# Shaping a minibinder for a putative polyketide cyclase

The target is a putative polyketide cyclase from bacteria, and the sequence shown may be a single domain of it.

Target sequence: MASANTKEVFNCTAEEFFKIVTDYEKYSDFLPEVKSVKVYKNSGGTKEMEYHVSLIKTFKYKLKANEKPFESVKFEFIGGDVFKTMKGEWTIKDQGDKCAVDYNVEATFGMFVPESMAKPLVSANLPMMMTNFRKRIKELYGK

Starting binder, 64 residues in three helices: DNRSRFRFRLFLSAIAVMQDVREGKPVDPDEMREIIEALEKEDNELLQEMARMLREMLRELESQ

Backbone model:
Amino acid sequence: MASANTKEVFNCTAEEFFKIVTDYEKYSDFLPEVKSVKVYKNSGGTKEMEYHVSLIKTFKYKLKANEKPFESVKFEFIGGDVFKTMKGEWTIKDQGDKCAVDYNVEATFGMFVPESMAKPLVSANLPMMMTNFRKRIKELYGK
Amino acid sequence: DNRSRFRFRLFLSAIAVMQDVREGKPVDPDEMREIIEALEKEDNELLQEMARMLREMLRELESQ
């Protein structure tokens, strides 16, 4: 199981961050690896969606997200390429005109990969993902 | 940084190809070679090992 986490303070409210992180179909506007996201099921604070992701090879997977407005988004792999299991959580705490965000993710892959080898790759991706969210916040809210 | 994001995405692409090969799905040999060559350029133990595994898989596919 490869796992990683990061903690950031963003220059936006918890509500503003929640709107960005749950606007899944807009991820392709600011996350370079995401070609598209299609939300195909939306019921009672739970969404299911299909990600198309590309570098050299395009692959796809489906996630289920359970949302608690302005507080958290929990997601898990429900099928597709690359992963055997995957889950994670965005936790958002309001700090007035700022918010504290905790992101954690853990995964196993469709082939055996030692945790000690996979963890550095998973962990190293998180800072750039956070940078992209910070840029999106500035783009949408001027902050 | 951008290199770290590239390595992570390359890692995922390599897994996707390995899965396709093991499941007997069609694989584009040119795409596979492109992934192998990219992996070989990275100074990373896991990516280098994945390149070696993919080259052996490619060799086996081309011998059929």

The site combines a helical stretch from Met117 to Met128, strand residues including Phe59 and Phe109, and loops carrying Leu55, Ile56, Val82 and Met111. Among these nonpolar side chains lie the charged Glu33, Lys57 and Asp81.

All structures and binding outcomes here are computed, not measured. Each mutant is made from the best design so far, called the working design, and compared with it.

## The aromatic residues of helix 1

In the computational model, does F11L tighten or loosen the complex with the target? It loosens it. The binder's Phe11 rests against target Phe109, Val113 and Leu121, whereas leucine reaches only Leu121. Elsewhere, binder Ser4 loses target Ala124, and binder Met53 loses target Met111. The broad ring seems to span a patch that leucine cannot cover, and Phe11 stays.

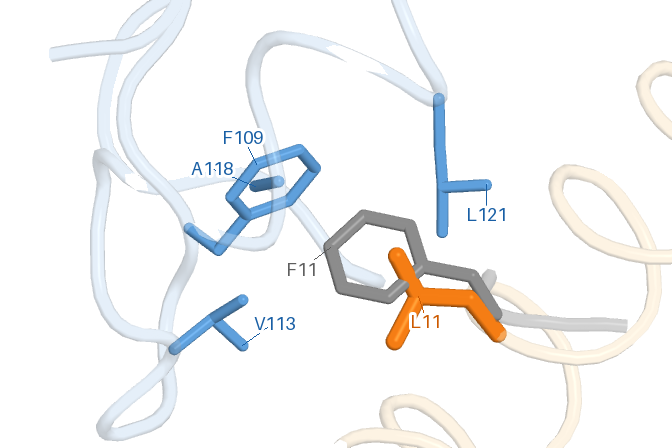
F11L is shown with the old side chain in gray, the new one in orange, and target Phe109, Val113, Ala118 and Leu121 in blue. Throughout, dashed lines are the polar contacts of just the one model drawn; the text counts only contacts that most of the models share.

How would binding shift if the binder took on F8S? It is predicted to weaken sharply. Binder Phe8 lies against Leu121, Val122 and Asn125 in the target's helical stretch. The mutant cannot be placed reliably, so its contacts are unknown, but small, polar serine presumably leaves much of that surface uncovered. The edit is dropped.

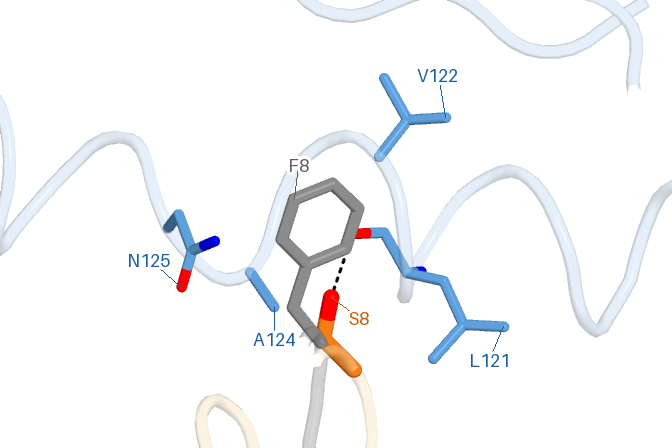
F8S is shown with target Leu121, Val122, Ala124 and Asn125.

## Around the rim of the interface

What does I35V do to affinity for the target? It leaves predicted affinity about the same. At this position in the binder's helix 2, both isoleucine and valine touch target Ile56, which suggests that isoleucine's extra carbon adds little. The working design keeps Ile35.

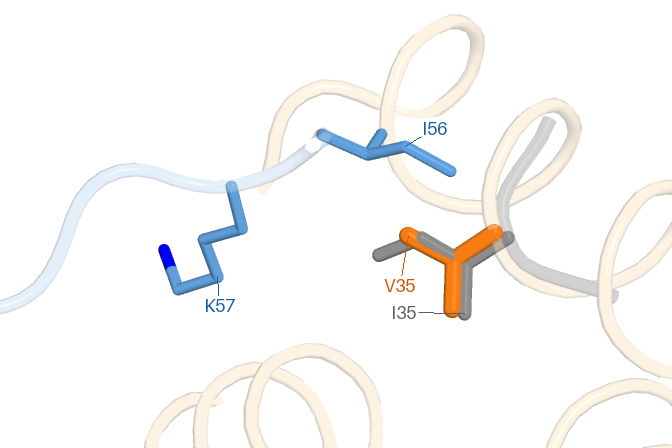
I35V appears beside target Ile56 and Lys57.

Does S4Y tighten or loosen the modelled complex? It loosens it. Binder Ser4, early in helix 1, touches target Ala124, and tyrosine finds no further partner. The bulky ring may be awkward to accommodate, though the contacts alone do not explain the loss. Ser4 stays.

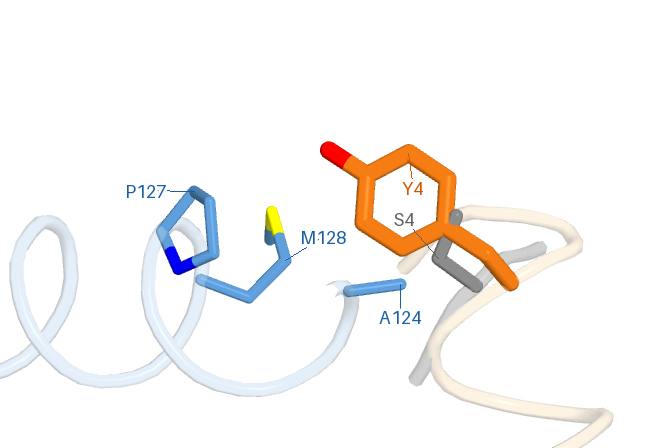
S4Y is drawn with target Ala124, Pro127 and Met128.

How would binding respond to Q19E? It is expected to strengthen. Binder Gln19, late in helix 1, hydrogen-bonds to the backbone of target Val82 and touches Val82 and Gly110. Glutamate keeps the Val82 interactions, loses Gly110 and brings its negative charge close to target Asp81. Like charges normally repel, so these contacts leave the gain unexplained. Q19E enters the working design.

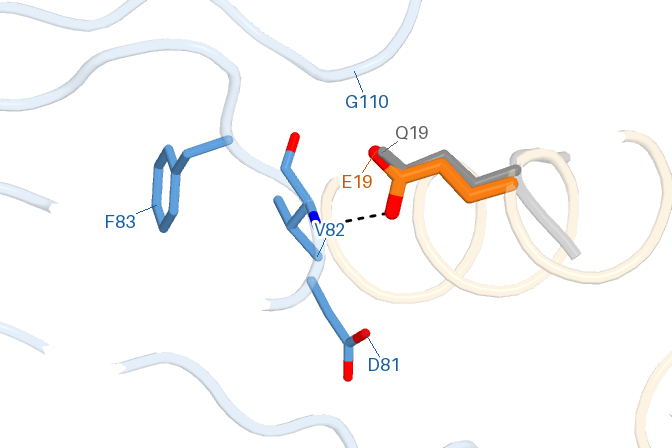
Q19E is shown among target Asp81, Val82, Phe83 and Gly110.

## The middle of helix 1 and neighbouring helix 2

What does L12I do to affinity? It reduces it, according to the prediction. Binder Leu12 nestles against target Phe59, Val82 and Phe109, and isoleucine meets the same residues. The difference may lie in shape, since isoleucine branches closer to the backbone and suits a helix somewhat less well. Leu12 is retained.

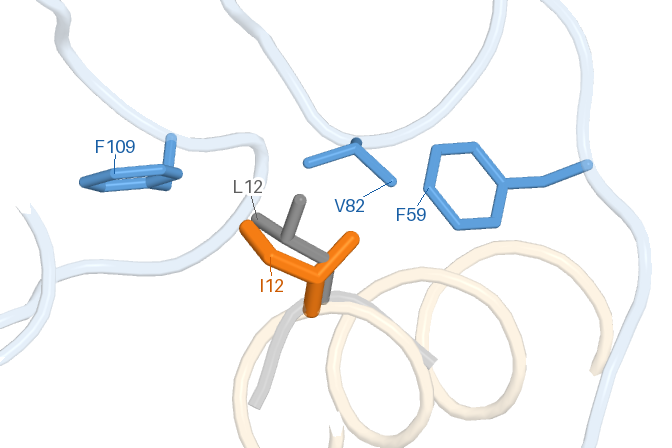
L12I appears with target Phe59, Val82 and Phe109.

In the model, does A16P make the complex tighter or looser? It makes it much looser. Binder Ala16 touches target Lys57 and Phe59, while proline touches Phe59 and Val82. Binder Leu12 loses target Val82 and Phe109, and binder Val17 loses Lys57, although binder Leu46 gains target Ala118. Proline lacks the backbone hydrogen that bonds one helical turn to the next, so it probably distorts helix 1. Ala16 stays.

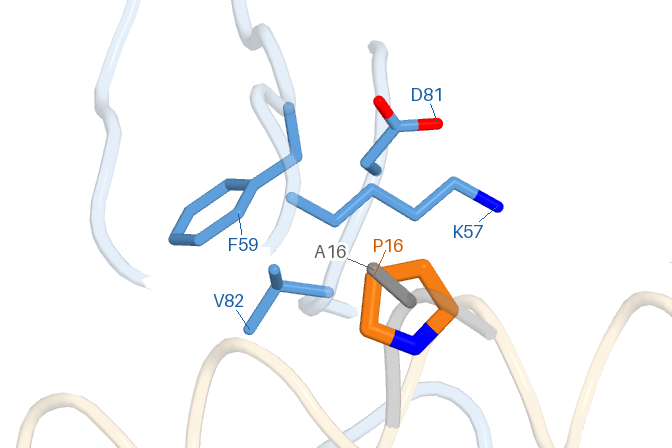
A16P is drawn with target Lys57, Phe59, Asp81 and Val82.

How would binding shift with S13Y/E31I? It is predicted to weaken greatly. Binder Ser13 only grazes target Leu55, Ile56, Lys57 and Phe59, while binder Glu31, in helix 2, forms a salt bridge with Lys57. No dependable bound arrangement emerges for the mutant. Tyrosine may crowd the loop, and isoleucine cannot pair with a charge, but neither edit can be singled out. Both are dropped.

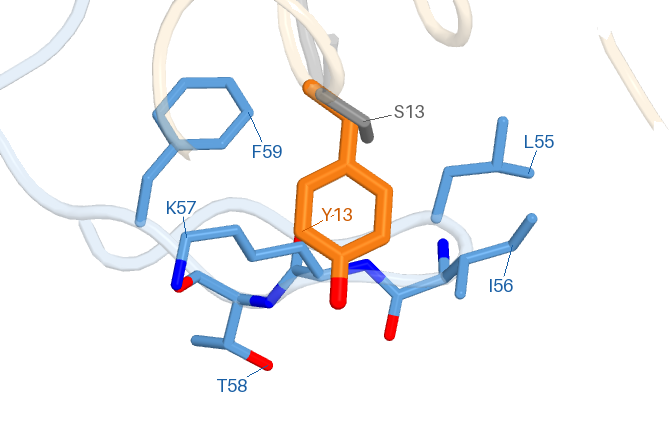
S13Y is shown with the mutant laid onto the earlier design's pose, beside target Leu55, Ile56, Lys57, Thr58 and Phe59.

What does E34I do to affinity? It lowers the predicted affinity. Glu34, in the binder's helix 2, leans on target Ile56, as does its replacement, so the contacts offer no clear reason. The position may be partly exposed to water, which would suit glutamate better. Glu34 remains.

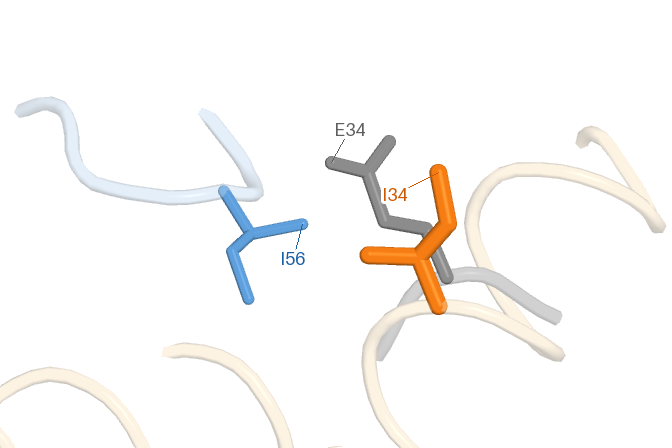
E34I appears next to target Ile56.

Does L12F tighten or loosen the computed complex? It loosens it considerably. Phenylalanine keeps leucine's contacts with target Phe59, Val82 and Phe109 and adds Phe83, while binder Glu31 loses its salt bridge to target Lys57. Taken with L12I, this suggests a pocket that is particular about shape as well as greasiness. Leu12 again stays.

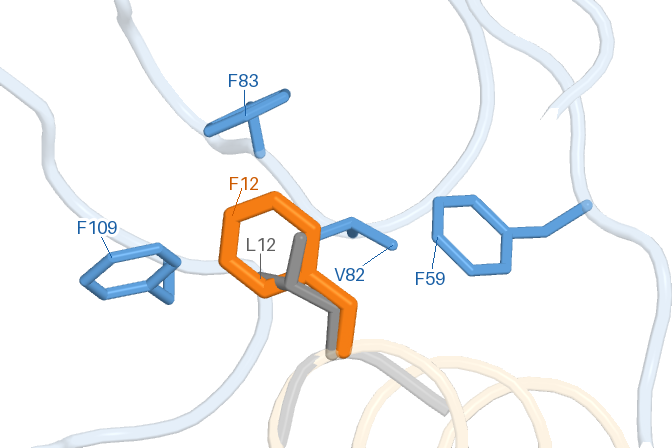
L12F is shown among target Phe59, Val82, Phe83 and Phe109.

How would binding change if the binder took on S13T? It would strengthen, the model predicts. Where serine only brushes the target, threonine donates a hydrogen bond to the backbone of target Leu55. Its methyl group may hold the hydroxyl in a useful orientation without tyrosine's bulk. The salt bridge from binder Glu31 to target Lys57 disappears here too, so it seems dispensable. S13T joins Q19E in the working design.

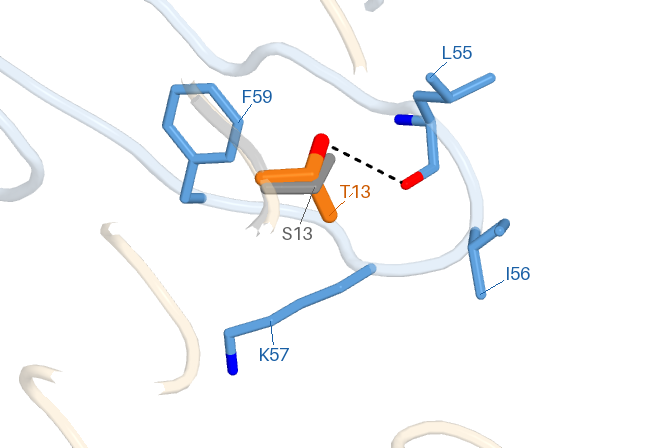
S13T is drawn with target Leu55, Ile56, Lys57 and Phe59.

## Along helix 1 and across to helix 3

What does R5H/R9M do to affinity? It raises the predicted affinity. In the working design, binder Arg5 touches only target Met128. Histidine keeps that contact, rests against target Glu33 and hydrogen-bonds to Glu33 and Asn125. Binder Met9 keeps arginine's packing against target Glu33 and Leu55 but gives up a hydrogen bond to the Ser54 backbone.

Elsewhere, binder Leu12 gains target Phe83, and binder Glu19 loses its packing against target Val82. Histidine's new bonds may help, as may a nonpolar neighbour for Leu55, but the credit belongs to the pair. Both edits are carried forward.

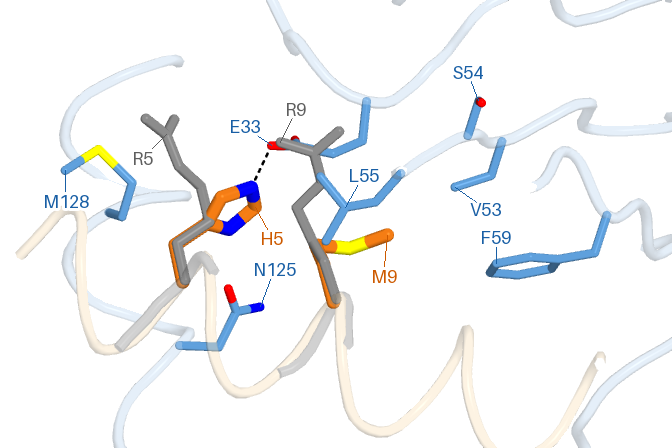
R5H/R9M is shown with nearby target residues, including Glu33, Ser54, Leu55, Asn125 and Met128.

In the model, does L10F/V17G tighten or loosen the complex? It loosens it severely. Binder Leu10 touches target Leu55, and binder Val17 touches target Lys57, but the mutant's placement is too uncertain to assign new contacts. Phenylalanine could crowd the loop, or glycine could remove packing and make helix 1 too flexible. The causes cannot be separated, and neither edit is kept.

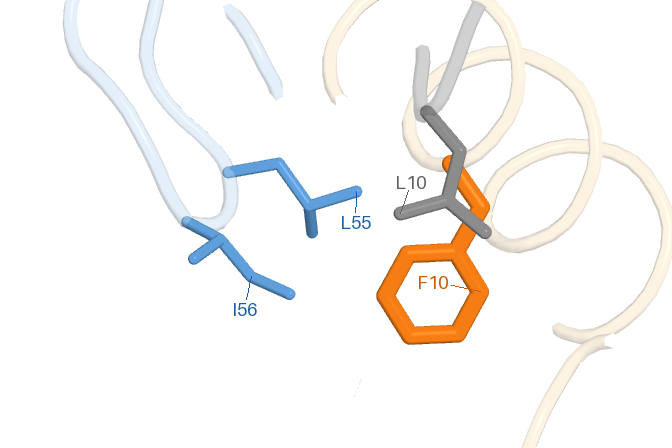
L10F appears beside target Leu55 and Ile56.

How would binding shift with L46F? It is expected to stay much the same. Leu46, in the binder's helix 3, touches target Val113 and Met117. Phenylalanine also reaches Pro114, but binder Glu45 loses its contact with Met117, and the changes may offset each other. Leu46 stays.

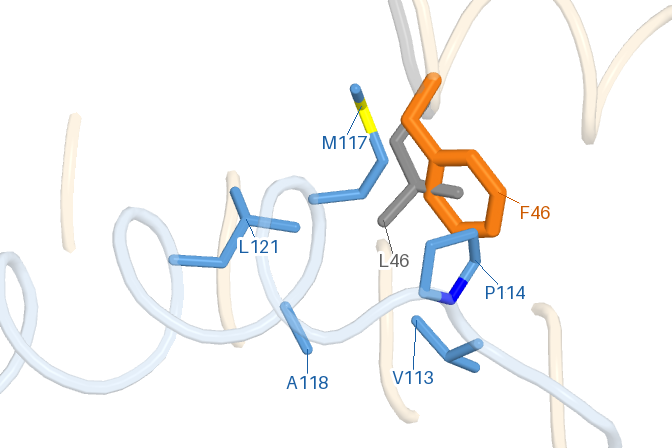
L46F is drawn with target Val113, Pro114, Met117, Ala118 and Leu121.

What does D1S do to affinity? It leaves computed affinity essentially alone. The binder's first residue lies in a loop and only skims target Met128, whether it is aspartate or serine, so it probably contributes little. Asp1 is retained.

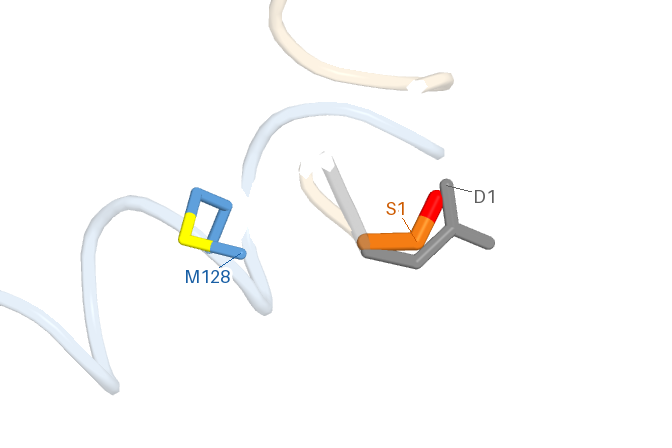
D1S is shown near target Met128.

Does H5R/L46M tighten or loosen the modelled complex? Neither; it holds about as well as before. Arginine gives up histidine's hydrogen bonds to target Glu33 and Asn125, but forms a salt bridge with Glu33 and touches Pro32 as well as Met128. Binder Met46 keeps target Val113 and Met117 and adds Leu121. One polar interaction may substitute for another, though the edits could also mask each other's effects. Neither is adopted.

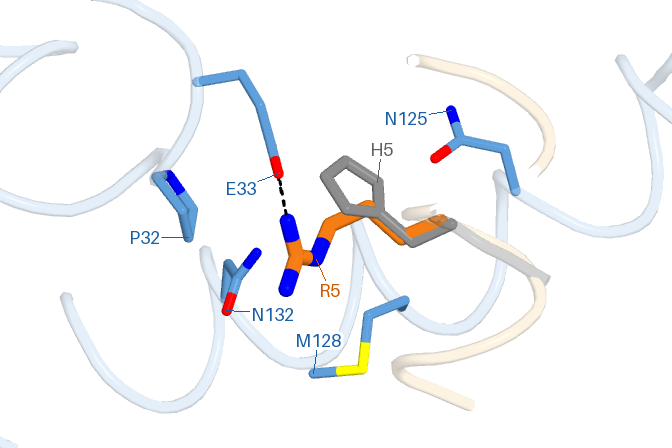
H5R appears with target Pro32, Glu33, Asn125, Met128 and Asn132.

## The interface as a whole

The best design carries R5H/R9M/S13T/Q19E. It is predicted to bind far better than the starting binder, and its interface is modelled with confidence.

Its sequence: DNRSHFRFMLFLTAIAVMEDVREGKPVDPDEMREIIEALEKEDNELLQEMARMLREMLRELESQ

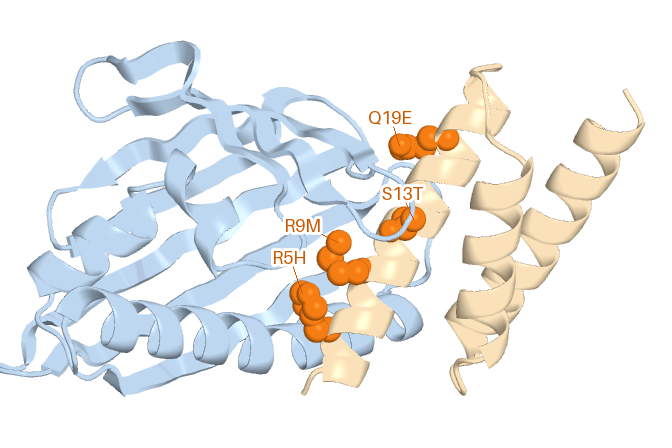
The whole complex is shown with the target in pale blue, the binder in pale orange, and the R5H/R9M/S13T/Q19E side chains as orange spheres.

The predictions favor a binder whose first helix presents a closely fitted nonpolar face. They favor phenylalanine at binder position 8, against target Leu121 and Val122, and at 11, spanning target Phe109, Val113 and Leu121. Position 12 prefers leucine for the pocket around target Phe59 and Val82, and alanine suits position 16.

Around this core, the favored residues are threonine at 13 and glutamate at 19, both hydrogen-bonded to the target's backbone. Histidine at 5, bonded to target Glu33 and Asn125, is favored together with methionine at 9, although arginine at 5 does about as well when L46M accompanies it. Binder positions 35 and 46 accept the nonpolar alternatives tried, and position 1 accepts serine.

The predictions argue against shrinking the binder's rings at 8 and 11, placing isoleucine or phenylalanine at 12, or interrupting helix 1 with proline. They also disfavor tyrosine at 4, isoleucine at 34, and the pairs S13Y/E31I and L10F/V17G. On this surface, a matching shape and well-placed polar groups appear to matter more than added bulk.